# Designing a minibinder for a CoA-binding protein

The starting design is a 70-residue minibinder, an acidic loop followed by two helices, set against a CoA-binding protein from Betaproteobacteria.

Target: MDFKALLATSKTIAVVGMSNRPDRPSFEVASVLQDGGFRIIPVNPQYAGTLILGEPCVASLADIKEPVDIVDCFRRSEDMLSVAVDAAAMSPLPKVLWMQSGVANDDAAKVARDAGMDVVQNKCLETTFLSLR

Starting binder: DEEPFFDDDENEEFDPEAFMRRLRRQLEHIIDFYENGGDSEEDREFFRKMIRRFLRQIRWFIEELERQAQ

This is the structural model for those sequences.
């Protein structure tokens, strides 16, 4: 996959499992991407209706009312199948289902690929973005 | 790269070693960007944001350690 082209053509990133705690990986990664000019949509039922990094958090991917280019996932690997199903139901379809460092699920990857998305597993989007600047 | 990056705030206690590893990575990115980054106005503004965010995290960490010491 051409990560440089992906990042150059993407505007909006949904961050699934987004935390509001400053010490958490999802918060760090989202803040760096936001500083890089990406629009961040936090997705976490635990924080739905609150602001994270100044952005309203929604309960699920289904609640997003705008196009999303990348679904960046900080959920446990065993939870990723349901996330992939939700991402595959989005319209328009996201370009990529991105499973962060330590997150991998081959069943989720198959669901996403069968729907027409590219899939990244066990990789940090922040590090990828910074390495390509 | 291979460290788990899932978040379950309900069950996750603060892990200072994991946080310090991420701070170390951020510092390496800052050093690399200082030495090898671009020179456009956009690049300079992004670098300032990297520094500002890093310093805010350092301050947060110091305050957290002070709270735990009390």
């Amino acid at each position: 996959m051409d990560f440089k082209a992906l990042l150059a053509t993407s505007k909006t990133i949904a961050v699934v499992g987004m935390s509001n705690r400053p010490d958490r990986p999802s918060f760090e990664v989202a803040s760096v991407l936001q500083d890089g000019g990406f629009r961040i949509i936090p997705v976490n039922p635990q924080y739905a209706g609150t602001l994270i990094l100044g952005e309203p958090c929604v309960a699920s991917l289904a609640d997003i009312k705008e196009p999303v280019d990348i679904v960046d996932c900080f959920r446990r690997s065993e939870d990723m199948l349901s996330v992939a199903v939700d991402a595959a139901a989005m319209s328009p379809l996201p370009k990529v289902l991105w499973m962060q460092s330590g997150v991998a699920n081959d069943d989720a990857a198959k669901v996403a690929r069968d729907a027409g998305m590219d899939v990244v597993q066990n990789k940090c989007l922040e590090t990828t973005f910074l390495s390509l600047r | 790269d291979e460290e788990p990056f899932f978040d379950d705030d309900e069950n996750e206690e603060f892990d200072p070693e994991a946080f310090m590893r991420r701070l170390r990575r951020q510092l390496e990115h800052i050093i690399d960007f200082y030495e090898n980054g671009g020179d456009s106005e956009e690049d300079r503004e992004f670098f300032r944001k990297m520094i500002r965010r890093f310093l805010r995290q350092i301050r947060w960490f110091i305050e957290e350690l002070e709270r735990q010491a009390q």

The binder's loop runs past the target's R21, R24 and R76, its first helix meets D23 and E28, and its second reaches D35 and F129. All structures and outcomes here are computed, and none has been measured. Each mutant is built on, and compared with, the best design so far, called the working design. Edited residues are always the binder's.

## D7->F and F19->Q

Tighter or looser binding after these edits? Looser, by prediction. Loop residue D7 pairs with the target's R24 and hydrogen-bonds to S26 and F74. Phenylalanine lies against F74, R75 and R76 instead, and the unreplaced polar bonds may be the cost. Q19 still touches the target's D23.

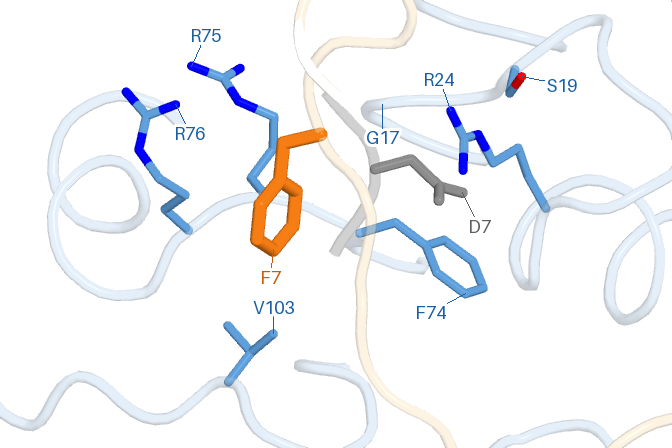
D7->F near the target's R24, F74 and R76, with the old side chain gray, the new one orange and target residues blue. Dashes in these pictures mark polar contacts in a single prediction; the text counts only contacts that most of the models share.

## E13->I and R22->T

Is binding impaired by this pair? Yes, it is predicted to be. R22, in the first helix, forms a salt bridge with the target's E28 and a hydrogen bond to D23's backbone. Short, neutral threonine makes neither, a likely handicap. Position 13 only grazes the target either way.

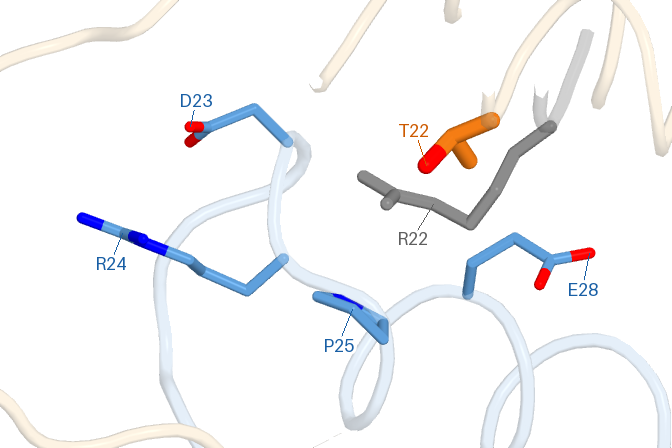
R22->T beside the target's D23, P25 and E28.

## F14->K and F19->L

How do these edits alter the interaction? It is greatly diminished in the model, which finds no reliable placement for the binder. Both phenylalanines normally rest against the target's D23, so their rings may support that contact.

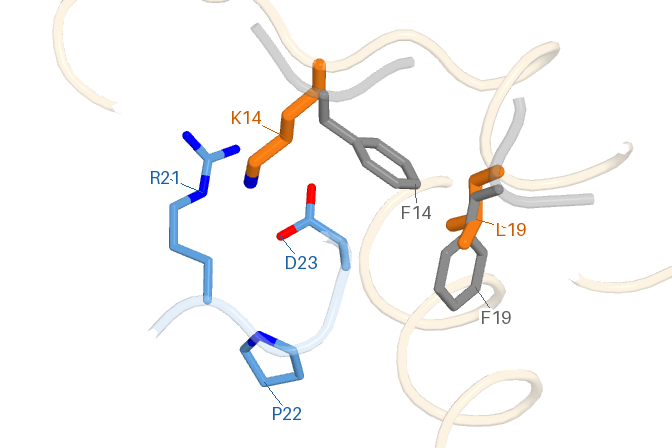
F14->K and F19->L near the target's R21, P22 and D23.

## F14->W and K49->I

Is this mutant a worse binder than the working design? Yes, it is expected to bind far worse, and its position is uncertain. Tryptophan adds bulk beside the target's D23, while isoleucine removes a positive charge near D35. Either could be responsible.

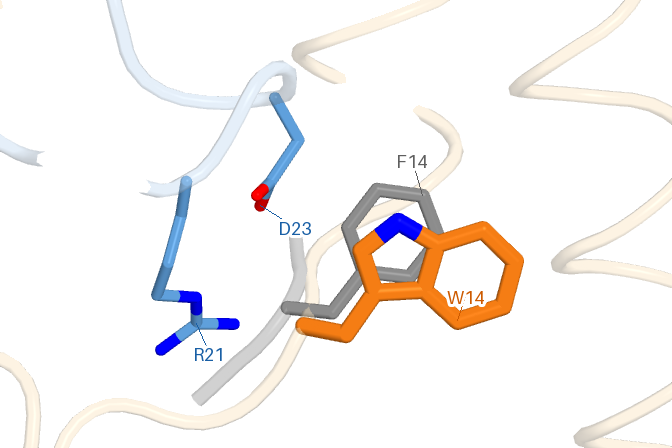
F14->W near the target's R21 and D23.

## D1->E, R22->H and W60->Y

Good idea or bad idea for binding? Bad; predicted binding drops steeply. Histidine touches the target's E28 without arginine's salt bridge, probably the main loss. Y60 stays against P22 and adds a hydrogen bond to D23, and position 1 has little contact before or after.

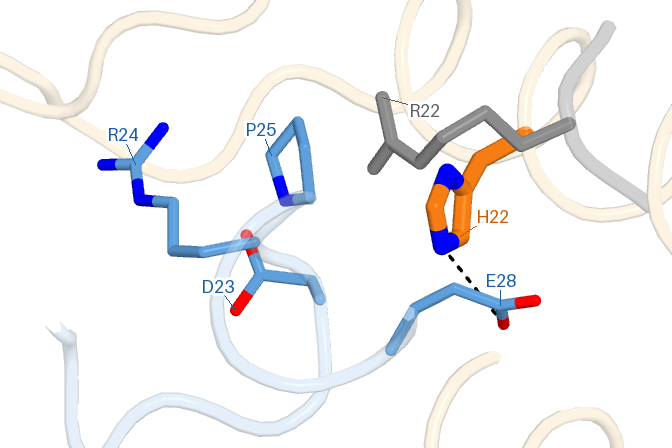
R22->H beside the target's D23 and E28.

## F6->Y and R22->N

Does this pair tighten or loosen binding? It loosens modelled binding greatly. Asparagine scarcely reaches the target's E28, again forfeiting the salt bridge. In the loop, tyrosine keeps F6's contact with the target's R75 but loses R76.

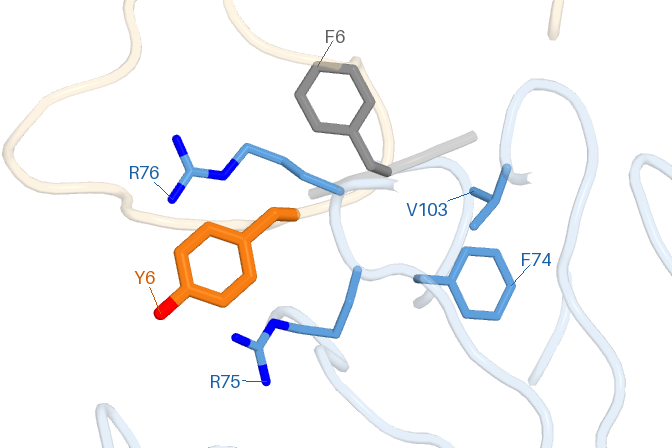
F6->Y near the target's F74, R75 and R76.

## D7->A and D8->E

Do these edits impair binding? Not at all; the prediction improves, and both are carried forward. The binder shifts, and E8 gives up D8's bridge to the target's R76 to inherit D7's bonds with R24, S26 and F74. A7 rests against R76, while F6 takes F5's former place by F74 and S101. The longer acid may suit this rearranged loop.

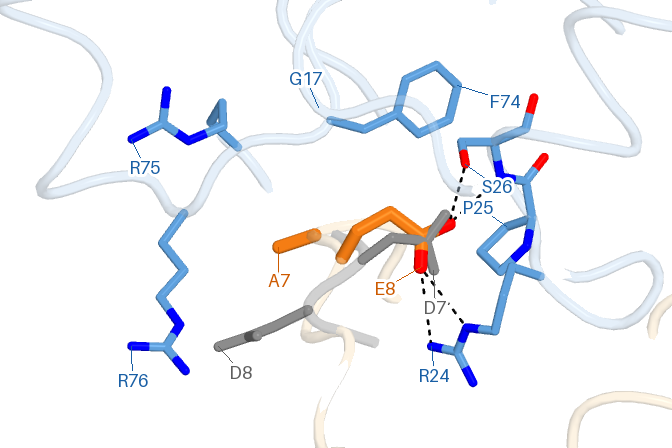
D7->A and D8->E near the target's R24, S26 and R76, with the old binder laid onto the new pose.

## F6->Y, Q26->R and R53->S

What happens to the interaction here? It is sharply diminished, by prediction. Y6 loses nearly all of F6's contacts around the target's F74, S101 and C124, perhaps because its hydroxyl fits poorly. In the second helix, serine reduces R53's salt bridge with the target's D35 to a hydrogen bond. R26 leaves E28 to pair with D35.

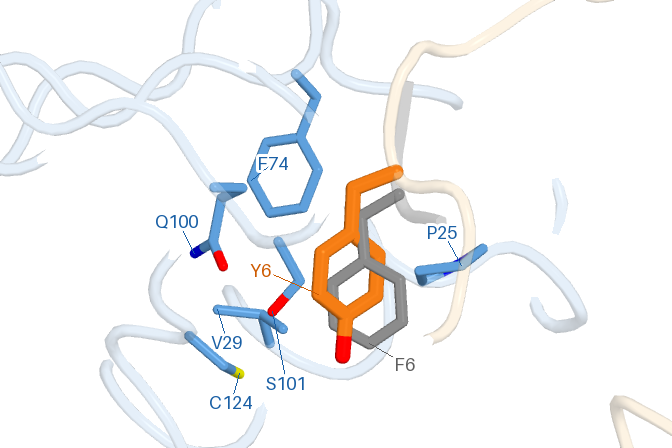
F6->Y near the target's F74, Q100, S101 and C124.

## Q26->R and W60->Y

Does this mutant bind worse than the working design? Yes, in the model. Arginine trades Q26's hydrogen bond to the target's E28 for salt bridges with E28 and E126, and Y60 bonds to D23. These apparent gains leave the decline unexplained.

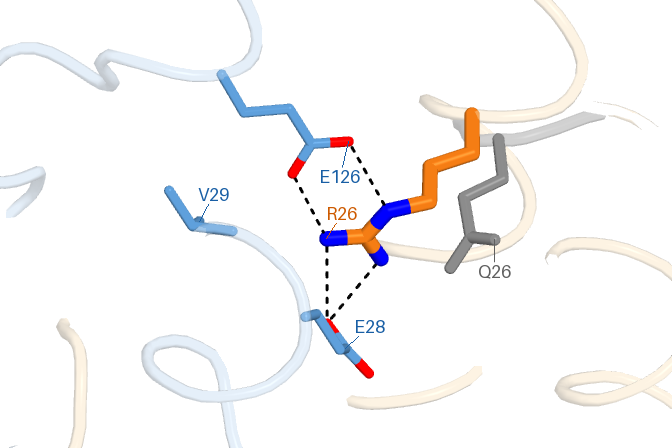
Q26->R beside the target's E28 and E126.

## R53->S and W60->Y

Is this pair a good idea? No, expected binding falls a long way. R53 lies along the target's S31 and V32 and pairs with D35, whereas serine hardly reaches that helix. Since Y60 keeps tryptophan's contacts, the missing arginine is the likelier cause.

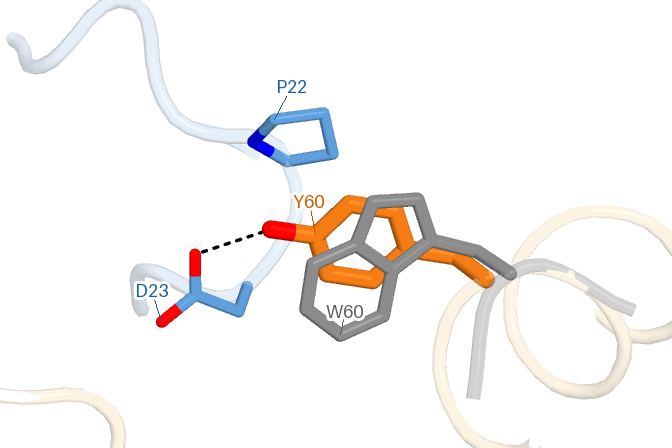
W60->Y beside the target's P22 and D23.

## E10->D, F14->M and W60->Y

Tighter or looser with these three? Tighter, by prediction, and all join the working design. The binder shifts again. Shorter D10 keeps the hydrogen bonds to the target's S19, R21 and Y47 and gains a salt bridge with R24. M14 stays against D23, to which Y60 hydrogen-bonds. The added polar bonds may help, but no edit can be credited alone.

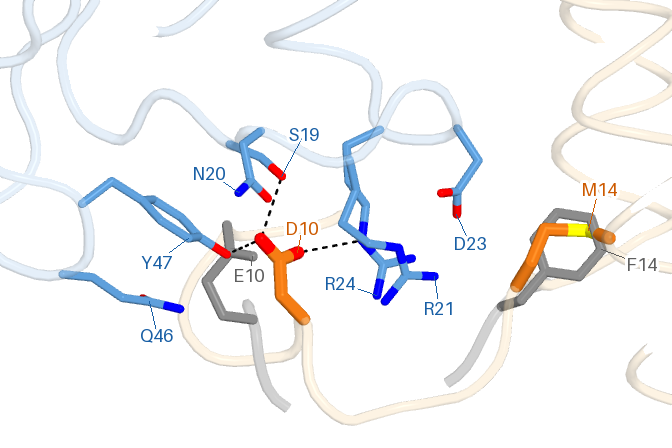
E10->D and F14->M near the target's S19, R21, D23, R24 and Y47.

## F19->N, Q26->M and K49->S

Does binding suffer from these edits? Yes, the model has it impaired. N19 largely withdraws from the target's D23, methionine cannot keep Q26's hydrogen bond to E28, and S49 meets D35 without lysine's charge. Each could contribute.

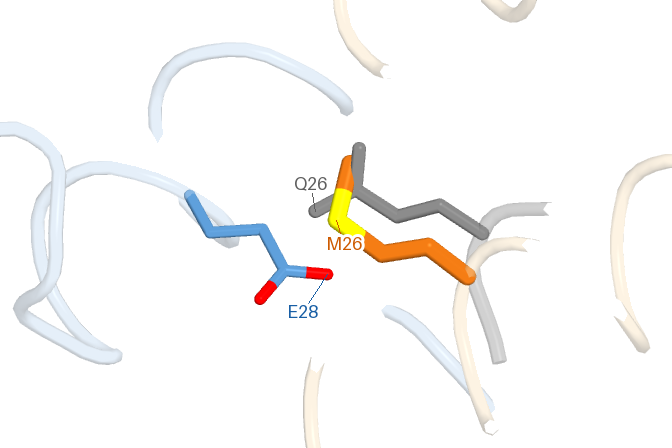
Q26->M beside the target's E28.

## F5->I, R53->D and Y60->L

How does this trio alter the interaction? It is predicted to weaken severely, with no dependable pose. Aspartate would put a negative charge where R53 pairs with the target's D35, and leucine lacks Y60's hydroxyl for D23. The effect of changing F5, by the target's R24 and P25, cannot be separated.

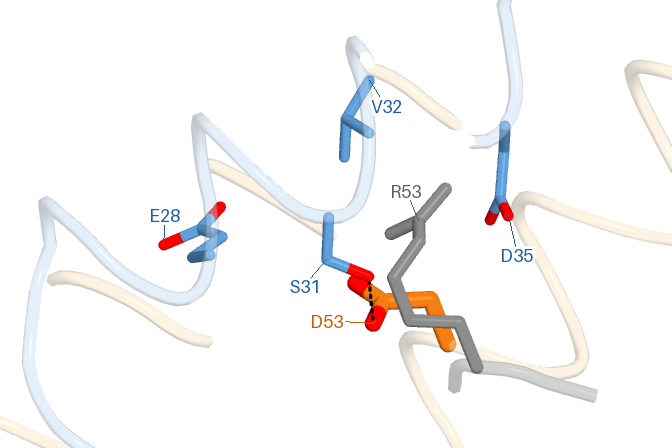
R53->D near the target's V32 and D35.

## E12->V and K49->R

Is this mutant worse than the working design? Yes, its computed binding is weaker. V12 keeps a backbone bond to the target's R21 and adds one to R24, while R49 gains one to D35's backbone. The contacts offer no explanation, though valine does remove an acid near target arginines.

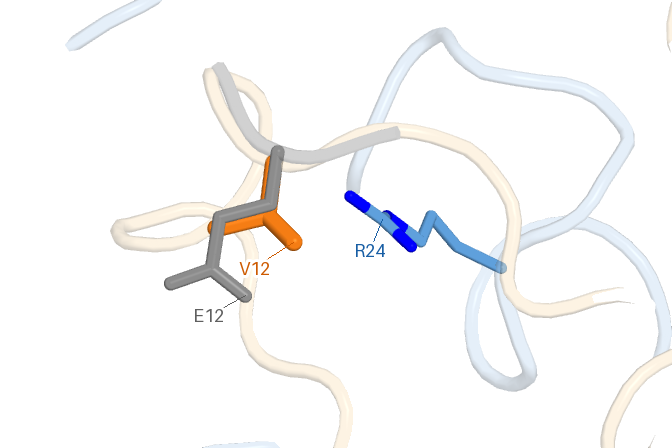
E12->V beside the target's R24.

## F46->V, Q57->E and Y60->R

Good or bad for binding? Bad; predicted binding drops, and the binder sits differently. F46 spans the target's D35, G36, F129, L130 and R133, but small valine reaches only T127 and L130. E57 loses the hydrogen bond to P22's backbone, and R60 approaches the target's R24, probably repelling it.

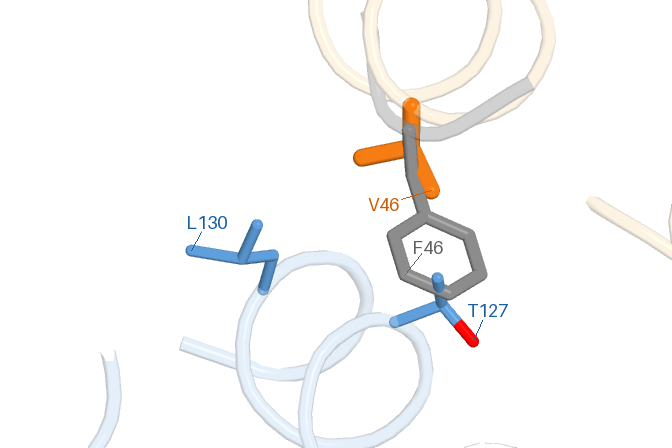
F46->V near the target's T127 and L130, with the old binder laid onto the new pose.

## F19->H and R22->K

Is binding tighter or looser now? Much looser, in the model. Lysine bonds to the target's backbone from P22 to R24 but loses the E28 salt bridge, suggesting that charge alone cannot replace arginine. H19 still touches D23.

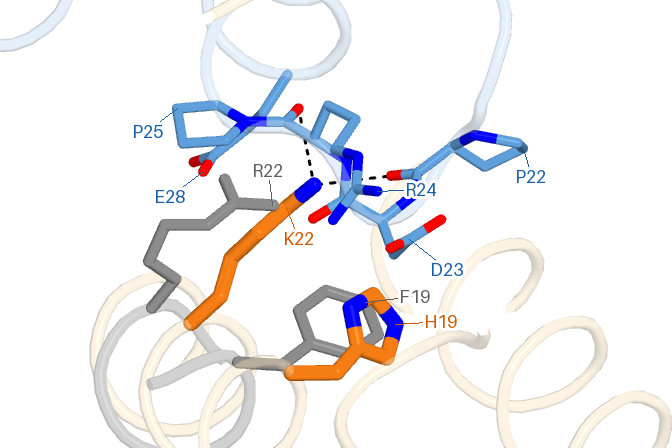
R22->K and F19->H near the target's D23, R24 and E28.

## F5->I and H29->N

Is binding impaired by these edits? No, it is predicted to improve, and both are kept. I5 rests against the target's R24 and P25, and N29 against L130, just as their predecessors do. The contacts do not reveal why these smaller side chains fare better.

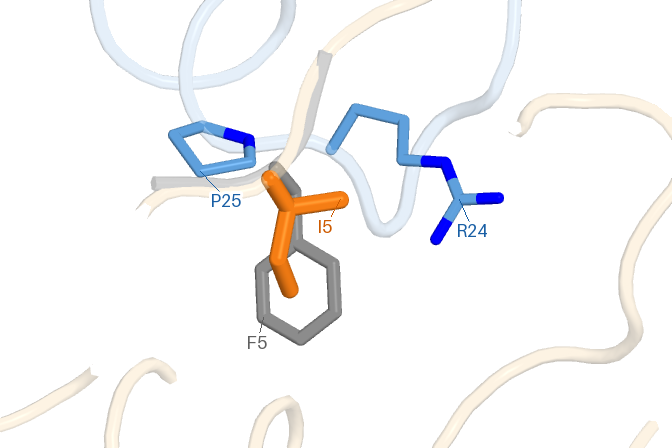
F5->I beside the target's R24 and P25.

## What this target wants

The best design carries F5->I, D7->A, D8->E, E10->D, F14->M, H29->N and W60->Y. It is predicted to bind far better than the start, with a confidently modelled interface.

Final binder: DEEPIFAEDDNEEMDPEAFMRRLRRQLENIIDFYENGGDSEEDREFFRKMIRRFLRQIRYFIEELERQAQ

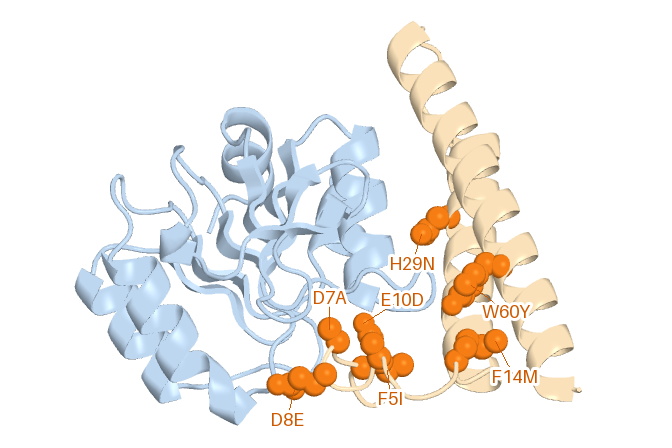
The final complex, target pale blue and binder pale orange, with side chains that differ from the start as orange spheres.

Because edits always come in groups, advice on single positions is inference. The predictions favor an acidic binder loop against the target's arginines: E8 and D9 end up paired with R76, and D10 with R24. Nonpolar I5, F6 and M14 flank these acids.

In the helices, they favor arginine at 22 for the target's E28 and at 53 for D35, with hydrogen bonds from Q26 to E28 and Y60 to D23. They also favor phenylalanine at 19 against D23 and at 46 against F129 and L130.

The changes to avoid are those seen only in mutants with weaker predicted binding, notably replacing F19, R22, Q26, K49 or R53, adding a hydroxyl to F6, shrinking F46, or putting a positive charge at 60.